Student: The target is deoxycytidine triphosphate deaminase from bacteria, and I'd like to start with the surface the binder covers.
Target sequence: MVLGADRIVEMIKKGVEVEEEGRISRKPLIEPLVADQVEGIEGTTVDLRLGAAYRPVGPARLMRETRVTPKIETILDIESDPDGVLLIEPGDYLLVKTIETVNMPTDLFAYLRPRTTMIRSGLALETAFVSPNYQGYLTVGLKHQGHYPVEIQLGFRILCIAFYPIEGEAVPYRGVWQGGRVSTDGQIERPF
Starting binder, a 63-residue minibinder: STLAERMFGSEAFRQAQADLQALFYRTVARVQASGSEAGQDQILEDDIAETDRIIMDWVALFQ

In silico complex, binder last:
Amino acid sequence: MVLGADRIVEMIKKGVEVEEEGRISRKPLIEPLVADQVEGIEGTTVDLRLGAAYRPVGPARLMRETRVTPKIETILDIESDPDGVLLIEPGDYLLVKTIETVNMPTDLFAYLRPRTTMIRSGLALETAFVSPNYQGYLTVGLKHQGHYPVEIQLGFRILCIAFYPIEGEAVPYRGVWQGGRVSTDGQIERPF
Amino acid sequence: STLAERMFGSEAFRQAQADLQALFYRTVARVQASGSEAGQDQILEDDIAETDRIIMDWVALFQ
Repeated sequence: MVLGADRIVEMIKKGVEVEEEGRISRKPLIEPLVADQVEGIEGTTVDLRLGAAYRPVGPARLMRETRVTPKIETILDIESDPDGVLLIEPGDYLLVKTIETVNMPTDLFAYLRPRTTMIRSGLALETAFVSPNYQGYLTVGLKHQGHYPVEIQLGFRILCIAFYPIEGEAVPYRGVWQGGRVSTDGQIERPF
Repeated sequence: STLAERMFGSEAFRQAQADLQALFYRTVARVQASGSEAGQDQILEDDIAETDRIIMDWVALFQ
């Protein structure tokens, strides 16, 4: 059963146990959230905010034994331009990253989907699963399928995340994207 | 293998991912074609409910 708002808020406020380099620590399920965001959690989802945007500027090479994801150009980042406004033209493809990180316990997985306002605006963000024990930022592709320019300010809520319990054993996330990552930036790496 | 490995490694998971992707593209197309906010609201509500159903049907196979 998908987690309701009360369980999500509890796991933010009281934290969850996560494994980090063989150690157990306690972290909020989602961070950072301000009190108004936590108080506003309702239903079965939490909104996540636009923290950065990137444009792919090079090719990808996805082989069975190696992968190279595109070189990227940073368009905007909240760390360097907290009031930045992202202009998205029809047909643009971007990579977008959340402000928030998630700290997934071993007994949950999550599902990401676009906030409905994004869909109404003609923006198709990717959906994705978030594995148990994943810790880090969330990054998705964004394609503008609408007909008119869209402006989004950094910090605007763009994604919704829902959490689902796994009853029984779980496998810790061990992939190379632990901690969050947007691209290999054109460098070769082996997939895990 | 663990429960999570069986769930995420299963053919049922791959089918759920395919169904979710198809649902999402269909939802985007329907919202783009809708001429009313009320129609868009209904499409998006139905999408959320169907997304949850697809996920839970997959999860239930491992209960």
What does that surface offer?

Tutor: At its center is a greasy, aromatic patch on the target's strands: F109, Y111, F129 and Y164. Beside it sit two positive charges, R113 on a strand and R120 on a helix. A loop around I166 to V171 forms one edge, and A124 and L125 lie toward another. The binder lays three helices across this. Helix 1 meets the loop, helix 2 runs over F129 and toward A124, and helix 3 brings acids to the arginines and I55 to the aromatics. Bear in mind that the structures are computed, and so is the direction of every binding change we discuss; no measurement has confirmed any of it.

Student: The starting design is the current lead, then. Round one pairs L3M, in helix 1, with E37Q, in helix 3. Should we expect that variant to bind the target worse than the current lead?

Tutor: Yes, worse is the prediction, so the start stays in the lead. L3 rests on the target's I166. M3 keeps that contact, adds E167, and gains a hydrogen bond between its backbone and that of E169. E37 only grazes R120, and so does Q37. Elsewhere, the binder's I55 loses F129. One possible reason is that E37Q removes a negative charge near R120, but the contacts don't settle it.

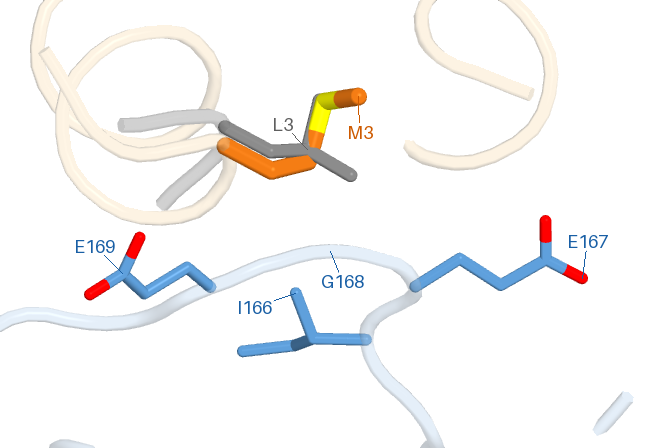
Close-up of L3M, with the old side chain in gray, the new one in orange, and the target's I166, E167, G168 and E169 in blue. Throughout, dashed lines are the polar contacts of just the one model drawn; the text counts only contacts that most of the models share.

Student: Next, L3Y comes with F13Y, which is in helix 2. Does the pair compromise binding relative to the current lead?

Tutor: Yes, badly, according to the prediction, and the lead is unchanged. L3's contact with I166 disappears, and Y3 lies against E167 and G168 instead. Y13 still touches F129, as F13 did. Both mutations add a polar hydroxyl to a greasy side chain, which may suit these spots poorly, though we can't tell which one matters more.

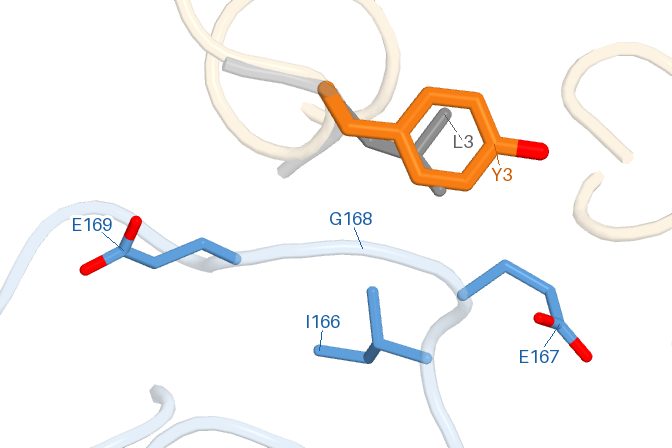
Close-up of L3Y beside the target's I166, E167, G168 and E169.

Student: Now T2I, in the loop before helix 1, together with D41Y, in helix 3. Is this variant worse at binding than the current lead?

Tutor: Yes, far worse by prediction, and it isn't kept. In the lead, T2 sits against A170 and V171, while D41 forms a salt bridge with R120. The variant can't be placed reliably on the target, so its new contacts can't be read. Tyrosine has no negative charge to offer R120, which is a likely part of the loss, but T2I changed at the same time.

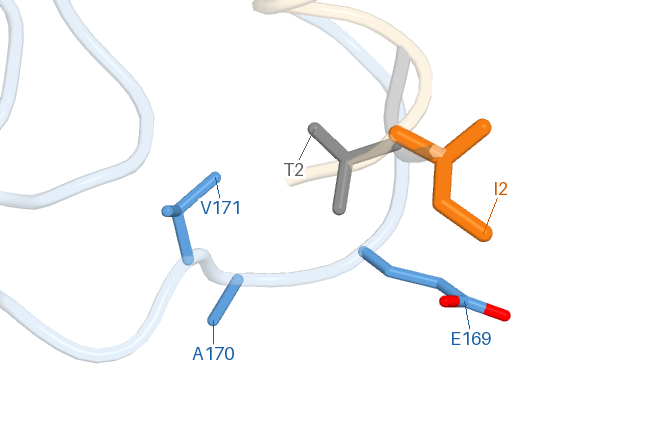
Close-up of T2I beside the target's E169, A170 and V171.

Student: The next round combines Q17E, in helix 2, with I48D, in helix 3. Would you expect it to bind worse than the current lead?

Tutor: No, it's predicted to bind better, so both mutations are carried forward. I48 hardly meets R113, whereas D48 forms a salt bridge with it, a natural match of opposite charges. E17 gives up Q17's contact with F129. Other contacts shift too: V28 reaches A124 and the side chain of Q32 hydrogen-bonds to the backbone of G122, while L44 loses R120 and I55 loses F129. The salt bridge is the likeliest reason, though Q17E wasn't tested apart from it.

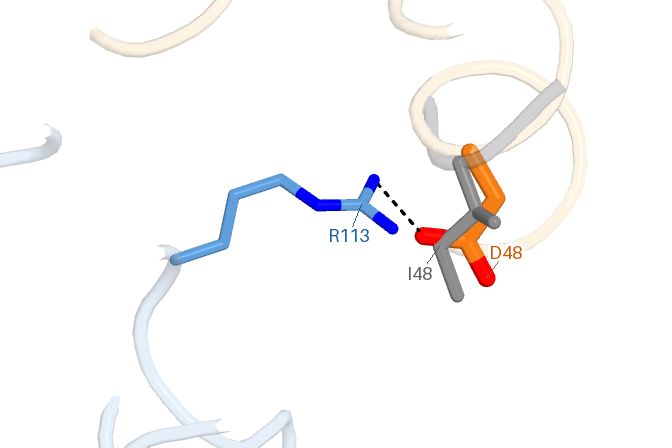
Close-up of I48D beside the target's R113.

Student: With D48 now in the lead, what about D48S plus M7F, in helix 1? Does that compromise binding?

Tutor: Yes, and the predicted loss is large, so D48 and M7 stay. M7 has only slight contact with F109 and I166, while D48 holds its salt bridge with R113. The model finds no dependable position for the variant. Serine carries no charge, so it can't replace that salt bridge, which may explain part of the drop. The larger ring at position 7 could also contribute.

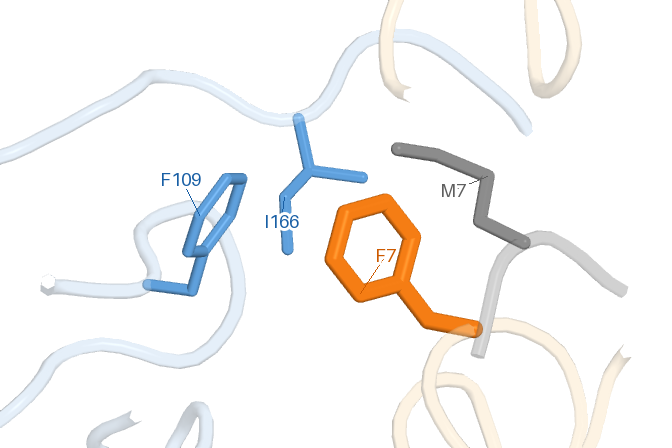
Close-up of M7F beside the target's F109 and I166.

Student: F8Y, in helix 1, and D47N, in helix 3, come next. Is that variant worse at binding than the current lead?

Tutor: Yes, much worse in the prediction, and the lead stands. F8 packs against F109, F129 and P132, but Y8 keeps only P132. D47 has a salt bridge with R113, and N47 has no lasting contact. The binder's D52 does pick up a salt bridge with R113, evidently without making up the difference. Losing aromatic contacts and a charge together fits the result, but their shares can't be separated.

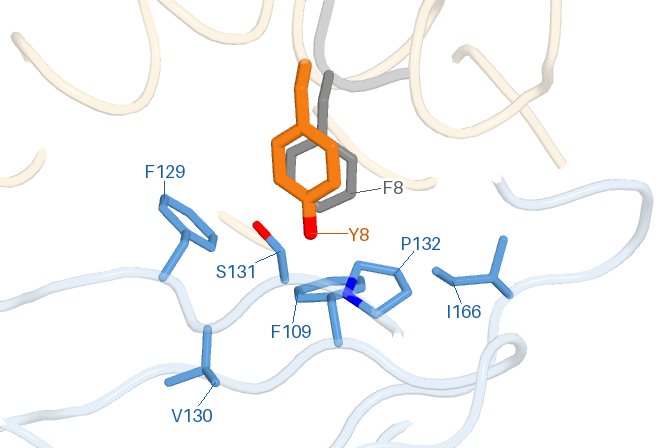
Close-up of F8Y beside the target's F109, F129, V130, S131, P132 and I166.

Student: V28I, in helix 2, and Q40N, in helix 3, both look mild. Should this variant bind worse than the current lead?

Tutor: Yes, far worse is the prediction, and neither is kept. V28 packs on A124, and Q40 hydrogen-bonds to R120. What replaces those contacts is unknown, because the variant has no trustworthy placement. Size is a reasonable guess: isoleucine is bulkier than valine, and asparagine is shorter than glutamine. Either change could be responsible.

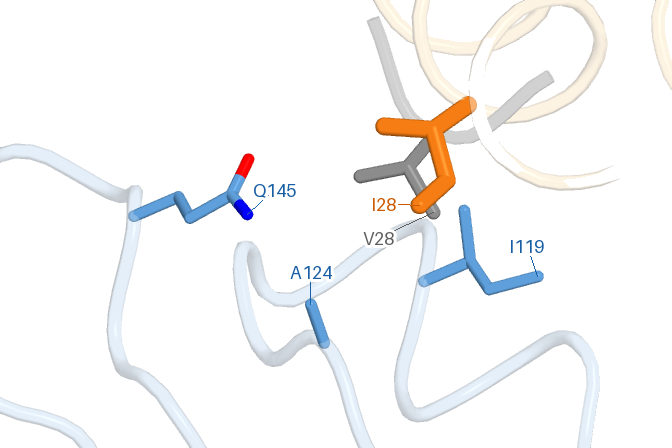
Close-up of V28I beside the target's I119, A124 and Q145.

Student: Position 41 returns as D41W, along with M56F, also in helix 3. Does the pair compromise binding relative to the current lead?

Tutor: Yes, severely, by prediction, so the lead keeps D41 and M56. W41 still packs against R120, but the salt bridge is gone. F56 touches M1 and Y164 just as M56 did. Y25 gains contacts with A124 and E126, while V28 loses A124 and Q32 loses its hydrogen bond to G122. The missing charge opposite R120 is the plainest suspect, though not a proven one.

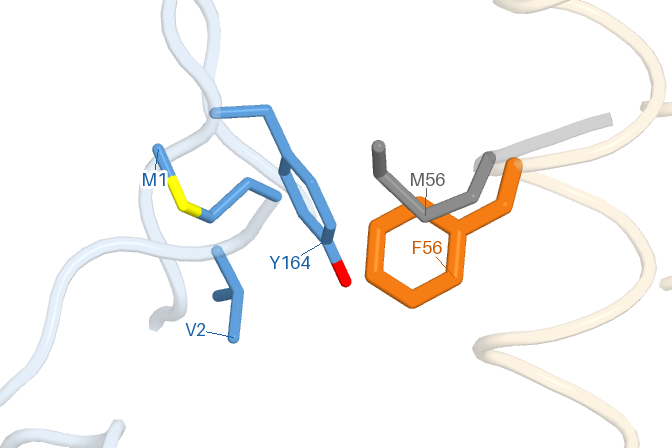
Close-up of M56F beside the target's M1, V2 and Y164.

Student: D48E keeps the negative charge, and M56L keeps a greasy side chain. Is the double variant worse at binding than the current lead?

Tutor: Yes, it's predicted to be worse, though not by the wide margin of the previous round. E48 lies against R113 but no longer forms the salt bridge that D48 does. L56 keeps the contacts with M1 and Y164. Glutamate is one carbon longer than aspartate, so its length may fit less well here.

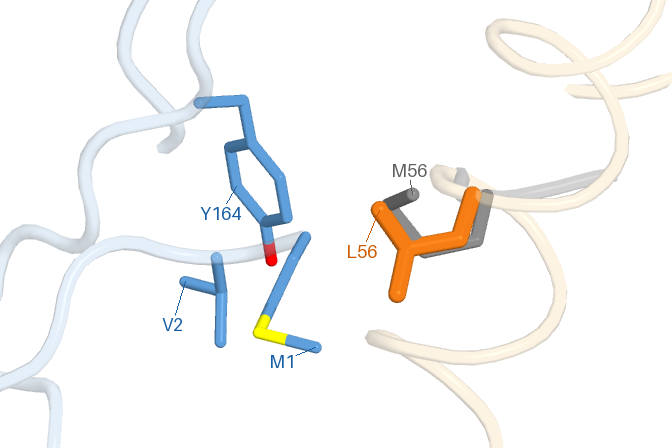
Close-up of M56L beside the target's M1, V2 and Y164.

Student: Y25L, in helix 2, is paired with I55V, in helix 3. Would you expect that to bind worse than the current lead?

Tutor: Yes, far worse, if the prediction holds, and the lead doesn't change. I55 packs on F109, Y111 and Y164, and the smaller V55 loses Y111. Y25's faint contact with Q145 vanishes, and Q40 drops its hydrogen bond to R120. Valine's smaller size may leave the aromatic patch less well filled, but Y25L can't be ruled out.

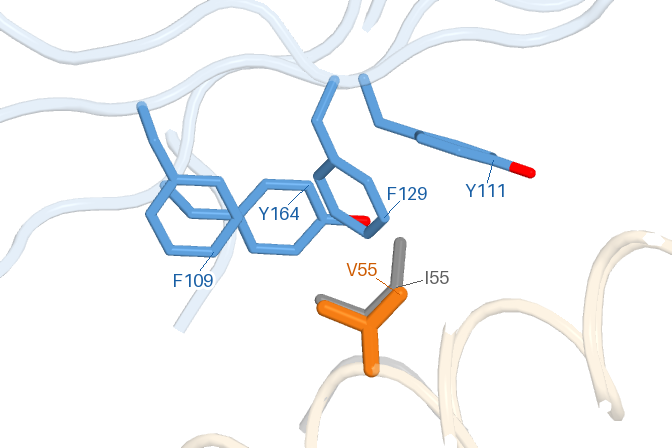
Close-up of I55V beside the target's F109, Y111, F129 and Y164.

Student: What about A4M, in helix 1, with L20K, in helix 2? Does it compromise binding?

Tutor: Yes, heavily, as predicted, and both are dropped. L20 packs on Y111 and F129, while A4 lightly touches the loop from I166 to V171, and P132. No reliable arrangement emerges for the variant. Putting a charged lysine where a greasy leucine met two aromatic rings is a probable cause, though the bulkier M4 may also do harm.

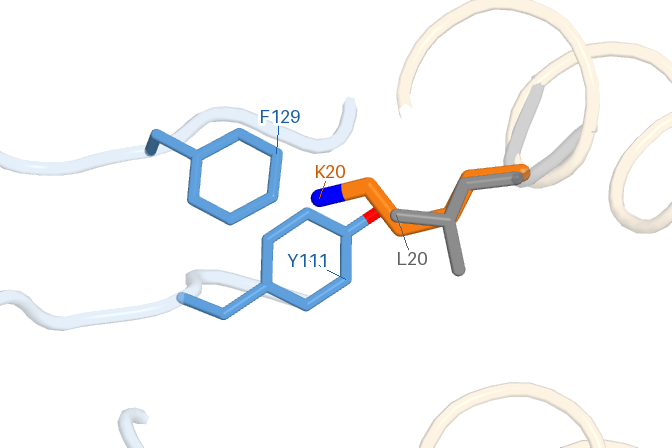
Close-up of L20K, laid onto the earlier design's pose, beside the target's Y111 and F129.

Student: T2M and V28R revisit two earlier positions. Is that variant worse at binding than the current lead?

Tutor: Yes, much worse by prediction, so T2 and V28 remain. T2 sits against E169, A170 and V171, and V28 against A124. Again the variant's position is too uncertain to read. Arginine is long and charged, a poor replacement for a small greasy side chain facing an alanine, but T2M was changed as well.

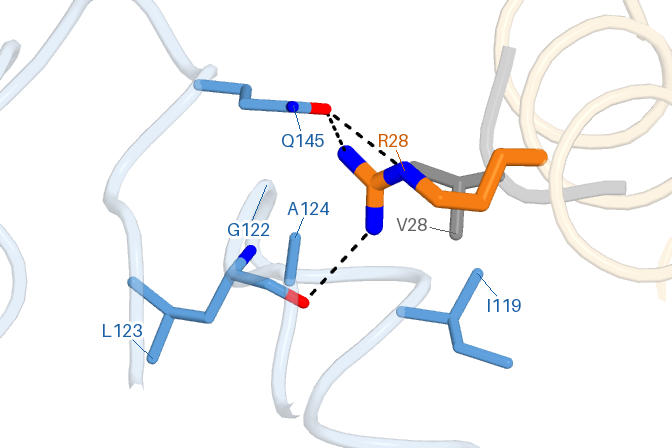
Close-up of V28R beside the target's I119, G122, L123, A124 and Q145.

Student: Now both helix 3 side chains are cut back: D47A and I55A. Should this bind the target worse than the current lead?

Tutor: Yes, the prediction is far worse, and the lead holds. A47 loses the salt bridge with R113, and A55 loses F109, Y111 and Y164. M7 gains F109, Y25 gains A124, and the side chain of Q21 hydrogen-bonds to the backbone of T127, yet these don't compensate. Alanine is simply too small to replace either contact, though the round can't weigh one against the other.

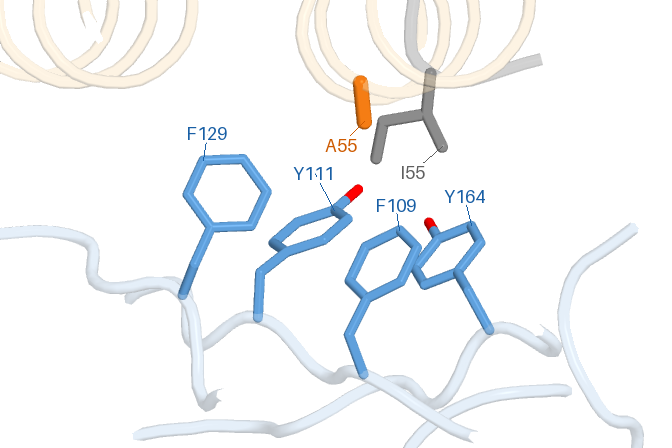
Close-up of I55A beside the target's F109, Y111, F129 and Y164.

Student: F24Q, in helix 2, swaps an aromatic for a polar side chain, and T51S trims helix 3. Does the pair compromise binding?

Tutor: No, it's predicted to be a large improvement, and both mutations join the lead. Q24 keeps F24's contacts with P114, A124 and L125, losing only T127. S51 gives up Y111 and just grazes R113. Nearby, E17 reaches F129, L20 reaches T127, and the side chain of Q21 hydrogen-bonds to the backbone of L125; Q32 loses its bond to G122. Those gains may help, but the contacts don't fully explain so large a change, and neither mutation was tried alone.

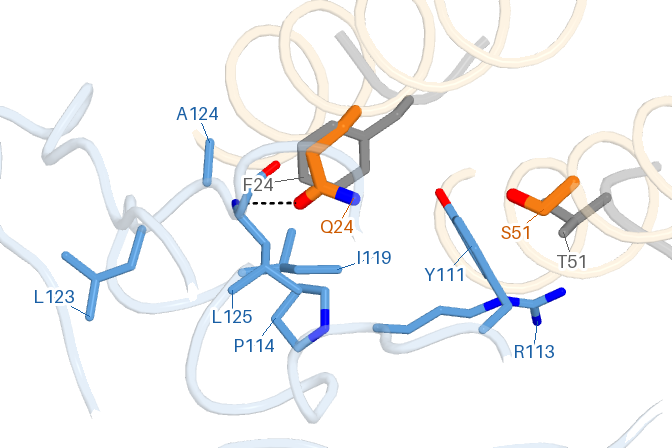
Close-up of F24Q and T51S beside the target's Y111, R113, P114, I119, L123, A124 and L125.

Student: From that new lead, L20T and A29Y both change helix 2. Is the variant worse at binding?

Tutor: Yes, far worse in the prediction, so neither is adopted. L20 now packs on Y111, T127 and F129, and A29 barely meets Q145. The variant settles into no believable position. Threonine is smaller and more polar than leucine, so it probably covers those rings less well, while the much larger Y29 may crowd its surroundings.

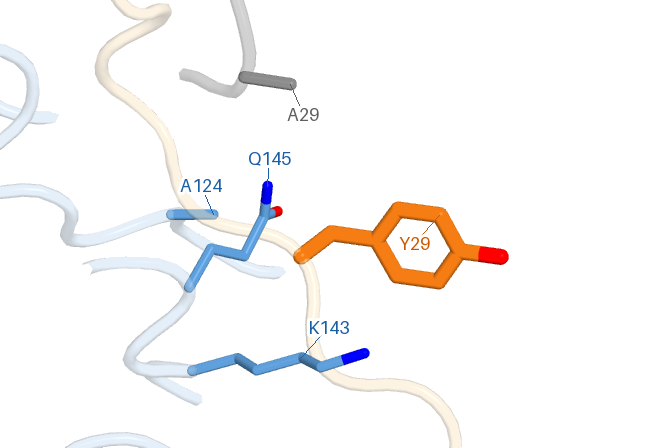
Close-up of A29Y, laid onto the earlier design's pose, beside the target's A124, K143 and Q145.

Student: Q32L, in helix 2, comes with M56E, in helix 3. Would you expect this to bind worse than the current lead?

Tutor: No, about the same is the prediction, and the lead is left as it was. Q32's side chain hydrogen-bonds to the backbone of R120 and packs on G122. L32 loses that bond but touches G122, Q145 and G146. E56 gives up M56's contact with Y164 and only skims M1. The new greasy contacts may offset the losses.

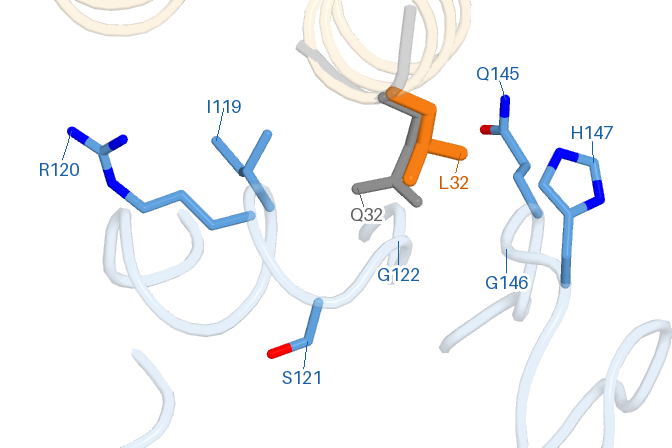
Close-up of Q32L beside the target's I119, R120, S121, G122, Q145, G146 and H147.

Student: M56E appears again, now with V59I, near the end of helix 3. Does that compromise binding?

Tutor: No, it's predicted to match the lead, which stays unchanged. I59 keeps V59's contact with F109 and adds Y164. E56 has only faint contact with M1, V2 and Y164, and D52 loses its hydrogen bond to Y164. The larger I59 may balance those losses.

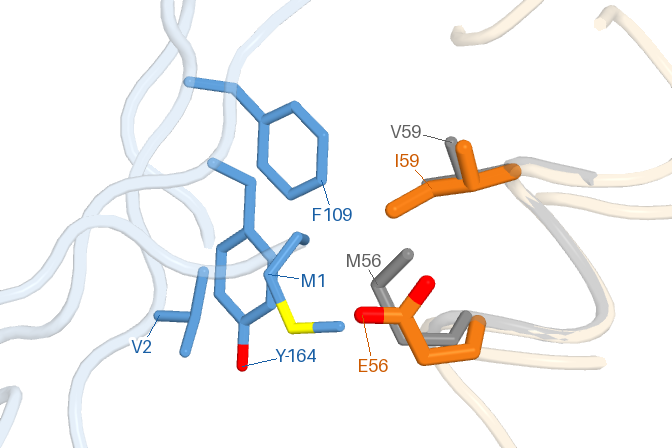
Close-up of M56E and V59I beside the target's M1, V2, F109 and Y164.

Student: L20F keeps position 20 greasy, and E5N changes helix 1. Is this pair worse at binding than the current lead?

Tutor: Yes, by a wide predicted margin, so L20 and E5 stay. E5 has no steady contact with the target, while L20 packs on Y111, T127 and F129. The variant can't be positioned with any confidence. Phenylalanine is bulkier than leucine and may not fit the same space, though E5N leaves some doubt.

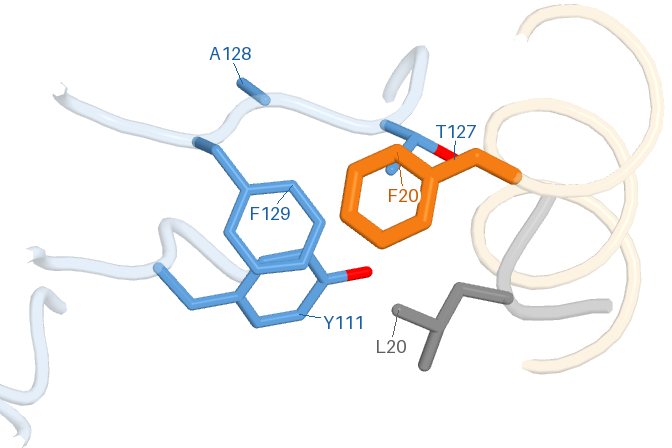
Close-up of L20F, laid onto the earlier design's pose, beside the target's Y111, T127, A128 and F129.

Student: Which design comes out on top overall?

Tutor: The lead from the F24Q and T51S round, which also carries Q17E and I48D. It's predicted to bind far better than the start.
Final binder: STLAERMFGSEAFRQAEADLQALQYRTVARVQASGSEAGQDQILEDDDAESDRIIMDWVALFQ

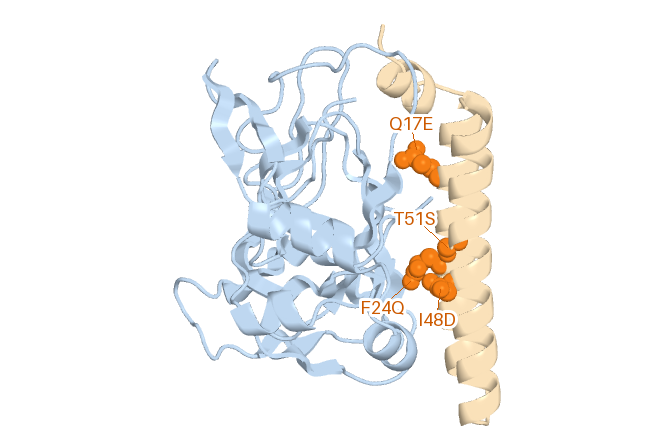
The whole final complex, with the target in pale blue, the binder in pale orange, and the side chains that differ from the start as orange spheres.

Student: So what does this target want from a binder?

Tutor: The predictions favor a greasy core with acids beside it. F8, F13, L20 and I55 cover the patch of F109, Y111 and F129. Every replacement tried at these positions came out far worse, whether polar, charged, smaller or, at L20, aromatic. Each had a partner mutation, so the lesson is strong but not isolated.

For the arginines, they favor aspartate. D41 pairs with R120, and both uncharged aromatic replacements did badly. D48 pairs with R113; serine there fared far worse and the longer glutamate worse, again in pairs. D47 seems worth keeping too, although in the final model it's D48 and D52 that hold R113.

V28 suits the area around A124 as a small greasy residue, and L3 suits I166. Position 24 accepts glutamine, and position 56 looks forgiving, since glutamate there twice came out level. What to avoid, then, is removing acids that face R113 or R120, putting polar or charged groups into the aromatic patch, and adding bulk at positions 20 or 28.